Side-chain changes in a minibinder against an adenine-specific DNA methyltransferase

The target is the site-specific DNA-methyltransferase (adenine-specific) of Leptogranulimonas caecicola.

Target sequence: MADPIASKYVRRCLGAKELIGNKKRWCLWLVDAPESDLTASPILIERLSEVRAFRLKSKKVTTRKLSSRPQLFGEIRPIPTKYVCIPRHFSGNRDYFTASYITDGAIATDACFVLDDPDGYAFSVLTSSAFMYWQNTVGGRLKSDCRFASTLVWNTFPLPTTSNYQRLAVIEAGKEVRKARDSYTGESLDQLYDRQTFPLRTRLVQAHKQLDAAVLAVLGLRPDASEDEVSRRLVELYSQMA

Starting binder sequence: MSEKERVLEEFRERLKALLEALGLDEETKKRAMEAFDDFQEKMEEKYGGASEEFYDEFESFRVELLHILASAFLQ

Folding the sequences together gives this model.
């Protein structure tokens, strides 16, 4: 039976594994729910009671303290309307980050990093080869369990001020990457970006070449700049902007 | 070799290659390698394996290392 109060708070939920053949996951997002809704819905009353009981039985002090606020996740964070969702753990055997651009109100769990991105510019930069080179420059790639260094790596990326034309070119190239991804029906990001099979995705390869060139132009580099040249430029820019 | 030890040794080799590719002076390269040696020793003493806390500290060290590398571009 439908619960119209509870249904107002159902959201698609994104963890790191949703992209690898997992079924969609749904959760209740109650951060903005008024007390009148929390006490009027039988489904919400039951669910909050279950969360409270679970937290009270935990051996962790911080989890037991959260039992008085069962409507809140253990880590409360704002979820922007448009954002990049980045798994905190992903395969290091990739030439690009496998991030998703979210606009449909889905919420990310604490297994993902969330980056506000109202126009898709951050998505475009994050999914470029220049950003992967920055990851390698700052700390290298870990092959068995690549951990995204969310606030440290992104916050240190030395992104210079762009002209409106340059910014639009980067955004439009990122849109083409997303369209190219969608053209390979039924394939997850893990399948698309597998290093062995990625070159077979000719539309996606071409979209990334255009994106990489647009980001390199923002950095003042030719589209054929080597990884070493890009890494040197990024460290130079970092020193000027720090 | 544990995962922690393998991760640290792989990073050491990448750091050597990065220092050469950036064309840094020998003093800056020495400072960077000494900073990593100190970090590696601390991680071997503090952690038995590749825990979440180990990776968090490793990320913080990478930022500290970036500041060393960037200093070569200041004057």
């Amino acid at each position: 039976m439908a619960d119209p109060i509870a249904s107002k708070y159902v959201r698609r939920c994104l963890g790191a594994k949703e992209l690898i053949g997992n079924k969609k996951r749904w959760c209740l997002w109650l951060v903005d729910a008024p007390e009148s809704d929390l006490t009027a819905s039988p489904i919400l009353i039951e669910r909050l009671s279950e969360v409270r009981a679970f937290r009270l039985k935990s051996k962790k002090v911080t989890t037991r303290k959260l039992s008085s606020r069962p409507q809140l996740f253990g880590e409360i964070r704002p979820i922007p309307t448009k954002y990049v969702c980045i798994p905190r753990h992903f395969s290091g055997n990739r030439d690009y980050f496998t991030a998703s651009y979210i606009t449909d109100g889905a919420i990310a769990t604490d297994a993902c990093f969330v980056l506000d991105d109202p126009d898709g510019y951050a998505f475009s930069v994050l999914t470029s080869s220049a950003f992967m080179y920055w990851q390698n420059t700052v700390g290298g790639r870990l092959k068995s369990d690549c951990r995204f260094a969310s606030t440290l790596v992104w916050n240190t990326f030395p992104l210079p001020t762009t002209s409106n034309y340059q910014r639009l070119a980067v955004i439009e190239a990122g849109k083409e990457v997303r369209k190219a991804r969608d053209s390979y029906t039924g394939e997850s990001l893990d399948q698309l970006y597998d290093r062995q099979t990625f070159p077979l995705r000719t539309r996606l390869v071409q979209a990334h070449k255009q994106l990489d060139a647009a980001v390199l132009a923002v950095l003042g580099l030719r589209p054929d700049a080597s990884e070493d040249e890009v890494s040197r430029r990024l460290v130079e820019l970092y020193s000027q902007m720090a | 070799m544990s995962e922690k030890e393998r991760v640290l040794e792989e990073f050491r080799e990448r750091l050597k290659a990065l220092l050469e590719a950036l064309g840094l002076d020998e003093e800056t390269k020495k400072r960077a390698m000494e900073a990593f040696d100190d970090f590696q020793e601390k991680m071997e003493e503090k952690y038995g394996g590749a825990s979440e806390e180990f990776y968090d500290e490793f990320e913080s060290f990478r930022v500290e290392l970036l500041h060393i590398l960037a200093s070569a571009f200041l004057q």

All structures and outcomes described here are computed predictions, not laboratory measurements.

1. The starting binder is the first baseline. L69I changes a helix 3 leucine that only grazes target V235. The design ranks about the same, and L69 stays. Isoleucine grazes V235 too, so moving the branch of such a peripheral side chain probably matters little.

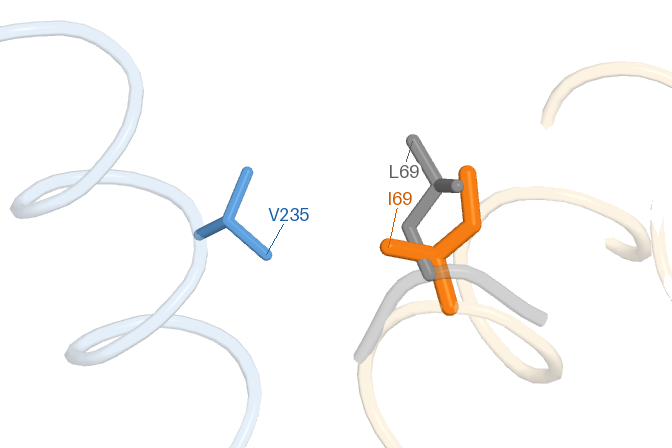
Binder change L69I beside target V235, with the old side chain in gray, the new one in orange and the target in blue. Here and below, any dashes link polar atoms that lie close in one sampled model; the discussion ignores those that don't recur across predictions.

2. This round pairs E52Y with E59Q in helix 3, where E52 forms a salt bridge with target R147 and E59 lies against target L152. The pair is predicted to impair binding and is dropped. The model cannot place this variant reliably. Removing negative charge near an arginine is a plausible cost, but neither change is tested alone.

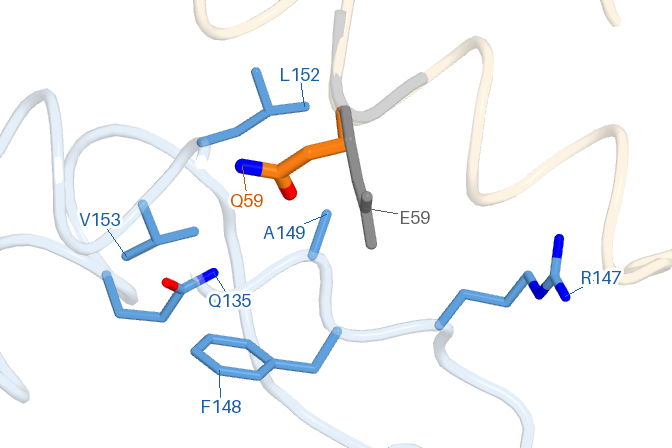
E59Q among target R147, A149 and L152.

3. L74Y puts an aromatic ring at the end of helix 3, where leucine rests on target S239. The ranking hardly moves, and the baseline stands. The pose is uncertain, so there are no dependable contacts to explain the result.

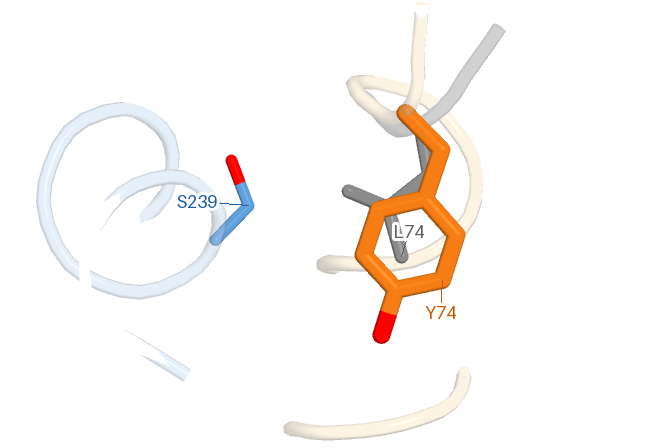
L74Y next to target S239.

4. In helix 3, H67 leans on target Y238 and hydrogen-bonds to it, and the change is H67F. This variant ranks worse and is set aside. Its placement is unreliable, but phenylalanine keeps a ring while giving up histidine's nitrogens, which suggests that the hydrogen bond matters.

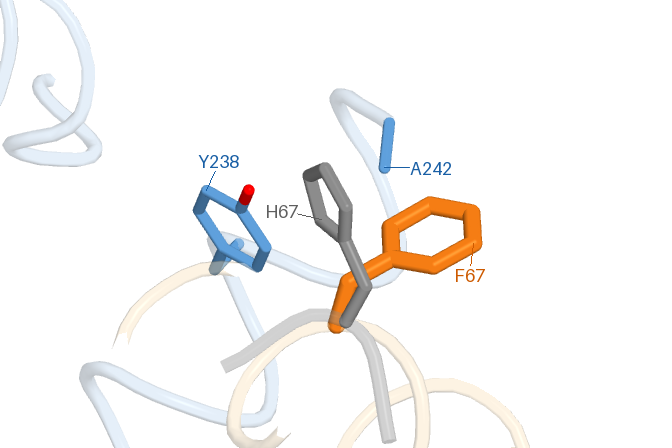
H67F with target Y238 and A242.

5. R62H shortens a helix 3 residue that touches target G139 and hydrogen-bonds to its backbone. Predicted binding is essentially unchanged, so R62 remains. Histidine bonds instead to the backbone of target V138 and contacts both V138 and G139. One backbone bond apparently substitutes for the other.

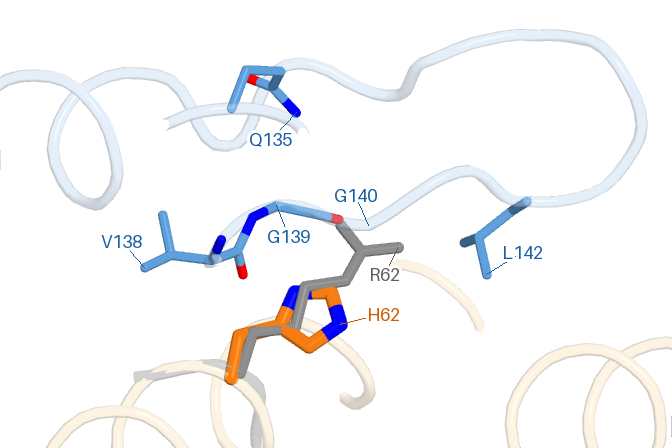
R62H near target V138, G139 and G140.

6. E59Y and F73N come together in helix 3. E59 contacts target L152, while F73 lies across target R232, V235 and E236. The result ranks worse, and neither change is kept. No trustworthy pose emerges. A small amide would probably cover the target helix less well than a phenyl ring, although tyrosine at binder position 59 could also be responsible.

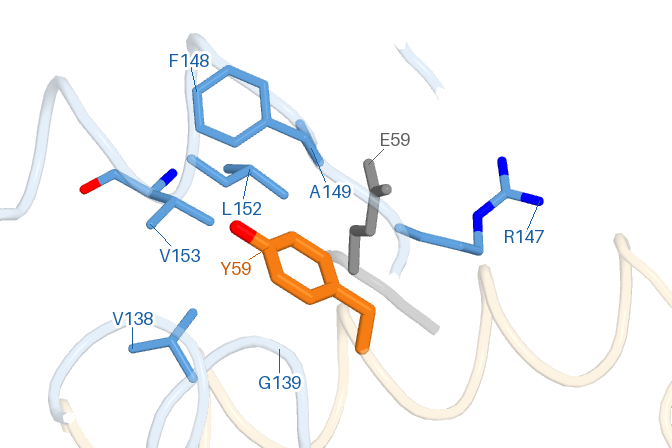
E59Y amid target R147, A149, L152 and V153.

7. L18N replaces a helix 1 leucine that sits against target T137. The change is predicted to improve binding and enters the baseline. N18 hydrogen-bonds to the backbone of target N136. Elsewhere, binder E10 gains contact with target L142, while binder R14 loses contact with target R141. The likely benefit is that an amide can satisfy a polar backbone group, which leucine's side chain cannot do.

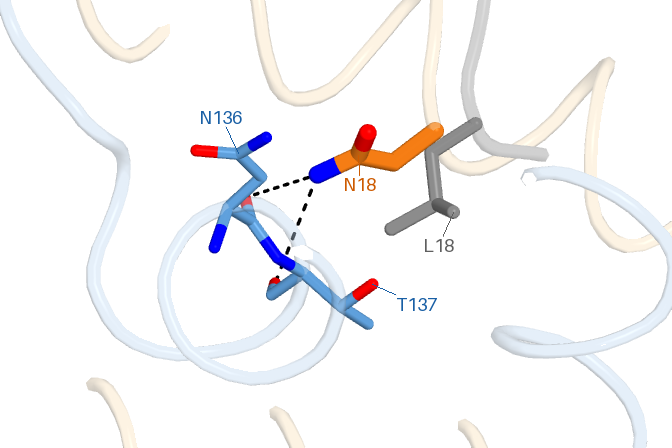
L18N beside target N136 and T137.

8. F11Y adds a hydroxyl to a helix 1 ring resting on target loop residues G140 and L142. The design ranks far better and becomes the baseline, now carrying L18N and F11Y. Tyrosine keeps the same partners, binder V7 gains contact with target D145, and binder R62 no longer presses on target G139. The hydroxyl may suit the polar backbone of this loop, but the contacts do not explain so large a gain.

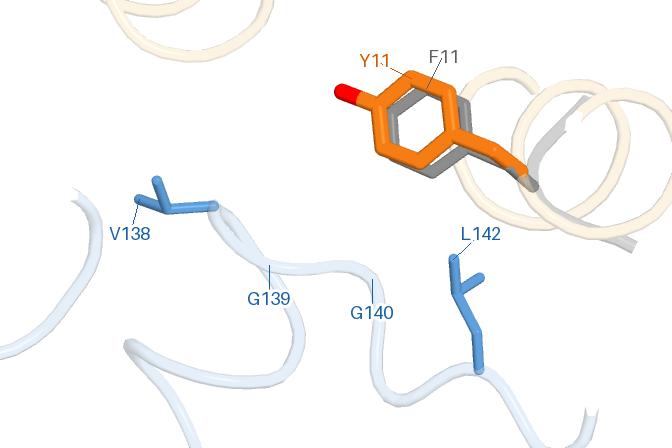
F11Y with target V138, G139, G140 and L142.

9. This round combines A21L in helix 1 with L66K in helix 3. A21 just brushes target D228, whereas L66 nestles among target W134, V138, T156 and Y238. Together they are predicted to impair binding severely, and both are discarded. L21 still only brushes D228, while K66 hydrogen-bonds to the W134 backbone and loses T156. The binder shifts, its Y11 gaining contacts with target V138 and G139 as its V7 and E10 lose loop contacts. Placing a charge in a largely hydrophobic pocket is the likeliest cost, though the changes are not separated.

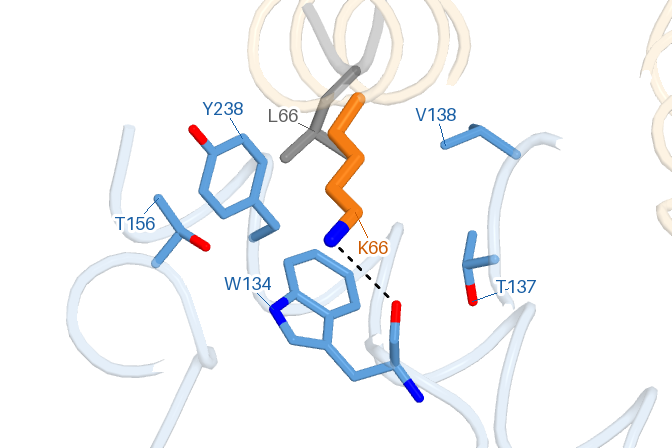
L66K among target W134, V138, T156 and Y238.

10. E10L and L22Q both alter helix 1. E10 lies against target L142 and K143, with hydrogen bonds to the K143 and S144 backbones and to the S144 side chain. L22 contacts target S231, R232 and V235, and its backbone bonds to R232. The variant ranks far worse, leaving the baseline in place. It has no reliable pose. Either the loss of a hydrogen-bonding carboxylate or the arrival of an amide at a hydrophobic contact could account for the drop.

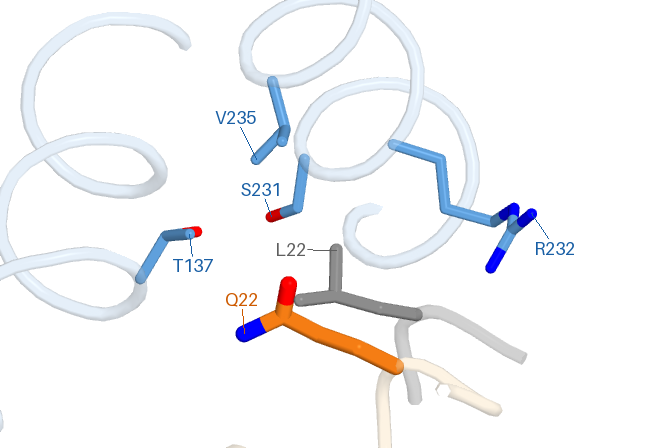
L22Q facing target S231, R232 and V235.

11. L22I, made alone, swaps the leucine against target S231, R232 and V235 for its isomer. Predicted binding is greatly impaired, so L22 stays. Isoleucine retains the backbone hydrogen bond and the contact with R232 but loses S231 and V235. Hydrophobicity alone seems insufficient: leucine branches farther from the backbone and probably fills this site better.

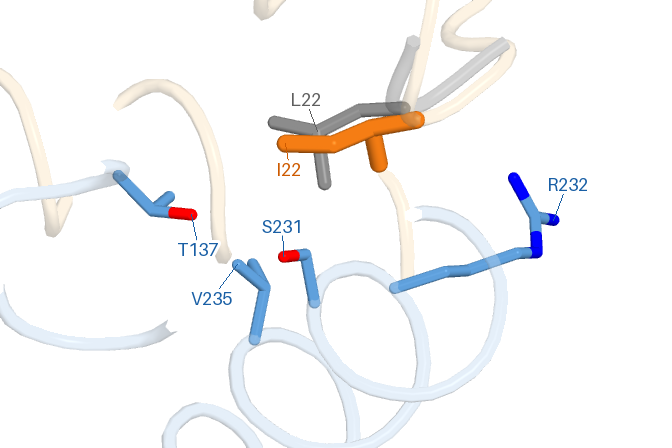
L22I facing target S231, R232 and V235.

12. E10F replaces the glutamate that engages the target loop from L142 to S144. It ranks far worse and is not kept. The ring lies against target R141 instead, and the glutamate's hydrogen bonds vanish. Binder V7 also loses target S144 and D145, and binder Y11 loses target L142. The carboxylate may therefore hold the loop in position for its neighbors.

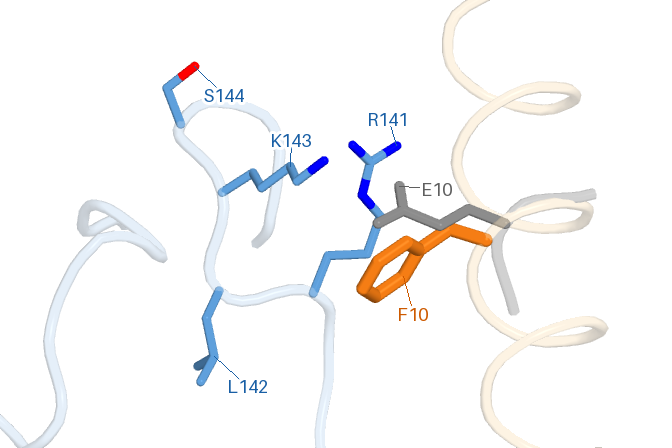
E10F along target R141, L142, K143 and S144.

13. V7Y enlarges a helix 1 valine that touches target S144 and D145. A large impairment of binding is predicted, and valine is retained. Tyrosine contacts target L142 instead, while binder Y55 loses target D145 and binder F58 loses L142. The ring is probably too bulky for a spot where both binder helices meet the loop.

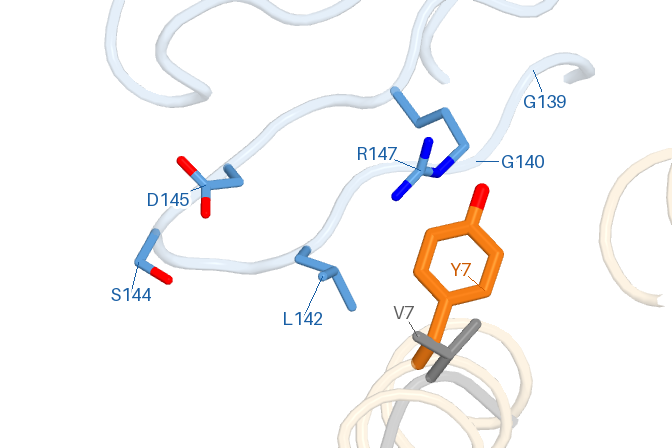
V7Y near target L142, S144 and D145.

14. F73W widens the helix 3 ring lying across target R232, V235 and E236. The design ranks far worse than the baseline, which keeps F73. Tryptophan touches the same residues, while the hydrogen bond with R232 moves from the backbone of binder L22 to that of A21. The larger ring may nudge the arginine, but these contacts hardly explain the size of the drop.

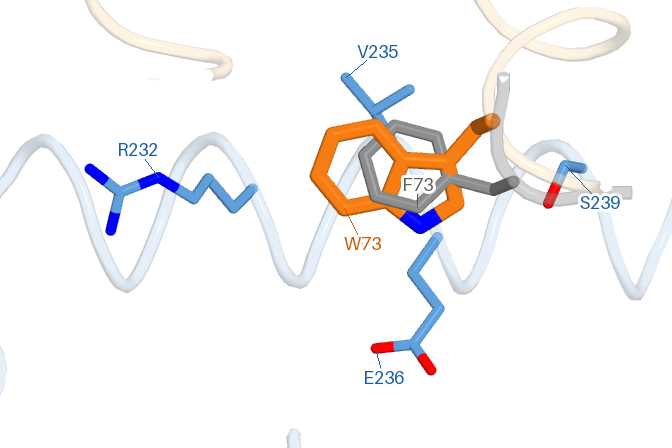
F73W against target R232, V235 and E236.

15. L74I returns to the leucine resting on target S239. The variant ranks level with the baseline, and L74 remains. Isoleucine makes no consistent contact with the target, which, together with round 3, suggests that this position contributes little.

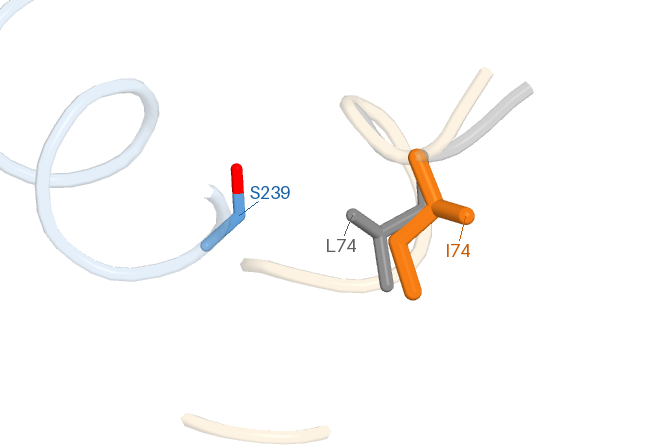
L74I next to target S239.

16. H67N and L69Y are made together in helix 3, where H67 touches and hydrogen-bonds to target Y238 and L69 grazes target V235. The pair ranks better and is carried forward. N67 preserves the hydrogen bond without a ring, consistent with round 4, and Y69 lightly touches target T137 and V235. Binder Y11 gains a hydrogen bond to the backbone of target V138, while binder F58 and F73 lose contact with target L142 and R232, respectively. A subtle reseating may explain the gain, and neither change can be credited alone.

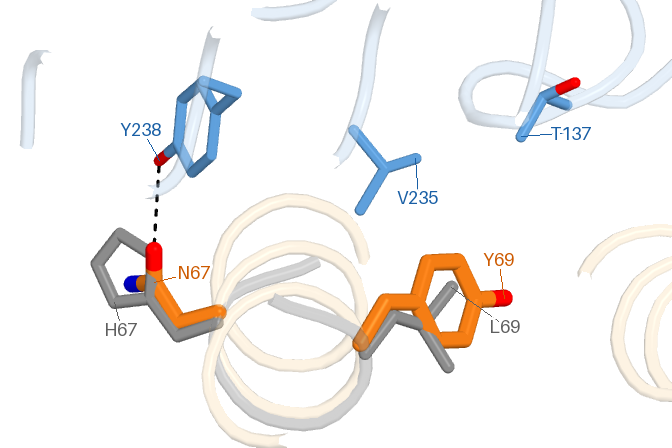
H67N and L69Y with target T137, V235 and Y238.

The best design overall carries F11Y, L18N, H67N and L69Y. It ranks far better than the start, and its interface is predicted with confidence.

Final binder sequence: MSEKERVLEEYRERLKANLEALGLDEETKKRAMEAFDDFQEKMEEKYGGASEEFYDEFESFRVELLNIYASAFLQ

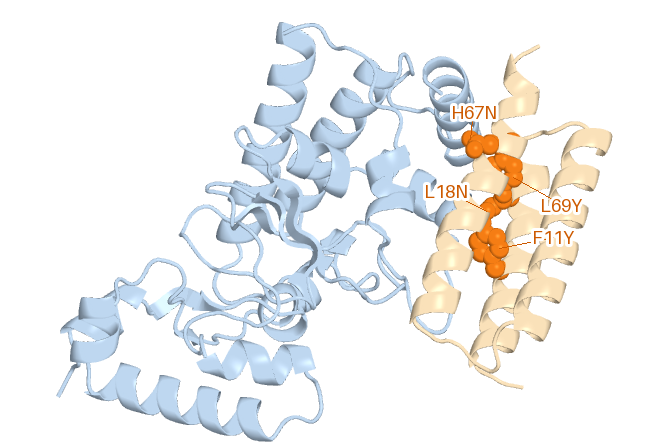
The whole final complex, with the target in pale blue, the binder in pale orange and the side chains changed by F11Y, L18N, H67N and L69Y as orange spheres.

Along the target stretch from N136 to D145, the predictions favor binder side chains that can hydrogen-bond to backbone: glutamate at 10, tyrosine at 11, asparagine at 18, and arginine or histidine at 62. At nearby position 7, they prefer compact valine to tyrosine. Against the target helices, they favor hydrophobic side chains of a particular shape, with binder L22 and F73 around target V235 and binder L66 among target W134, V138 and Y238. Binder position 67 appears to need a hydrogen-bonding partner for Y238, with asparagine favored when accompanied by Y69. Binder E52 and E59 are worth keeping, although that evidence comes only from paired changes, while positions 69 and 74 tolerate the substitutions tried.

The predictions argue against a nonpolar residue at binder position 10 or 67, isoleucine at 22, extra bulk at 7 or 73 and, probably, a charge at 66. They favor polar groups where the target offers hydrogen-bond partners and closely fitted hydrophobic groups where it offers nonpolar surface.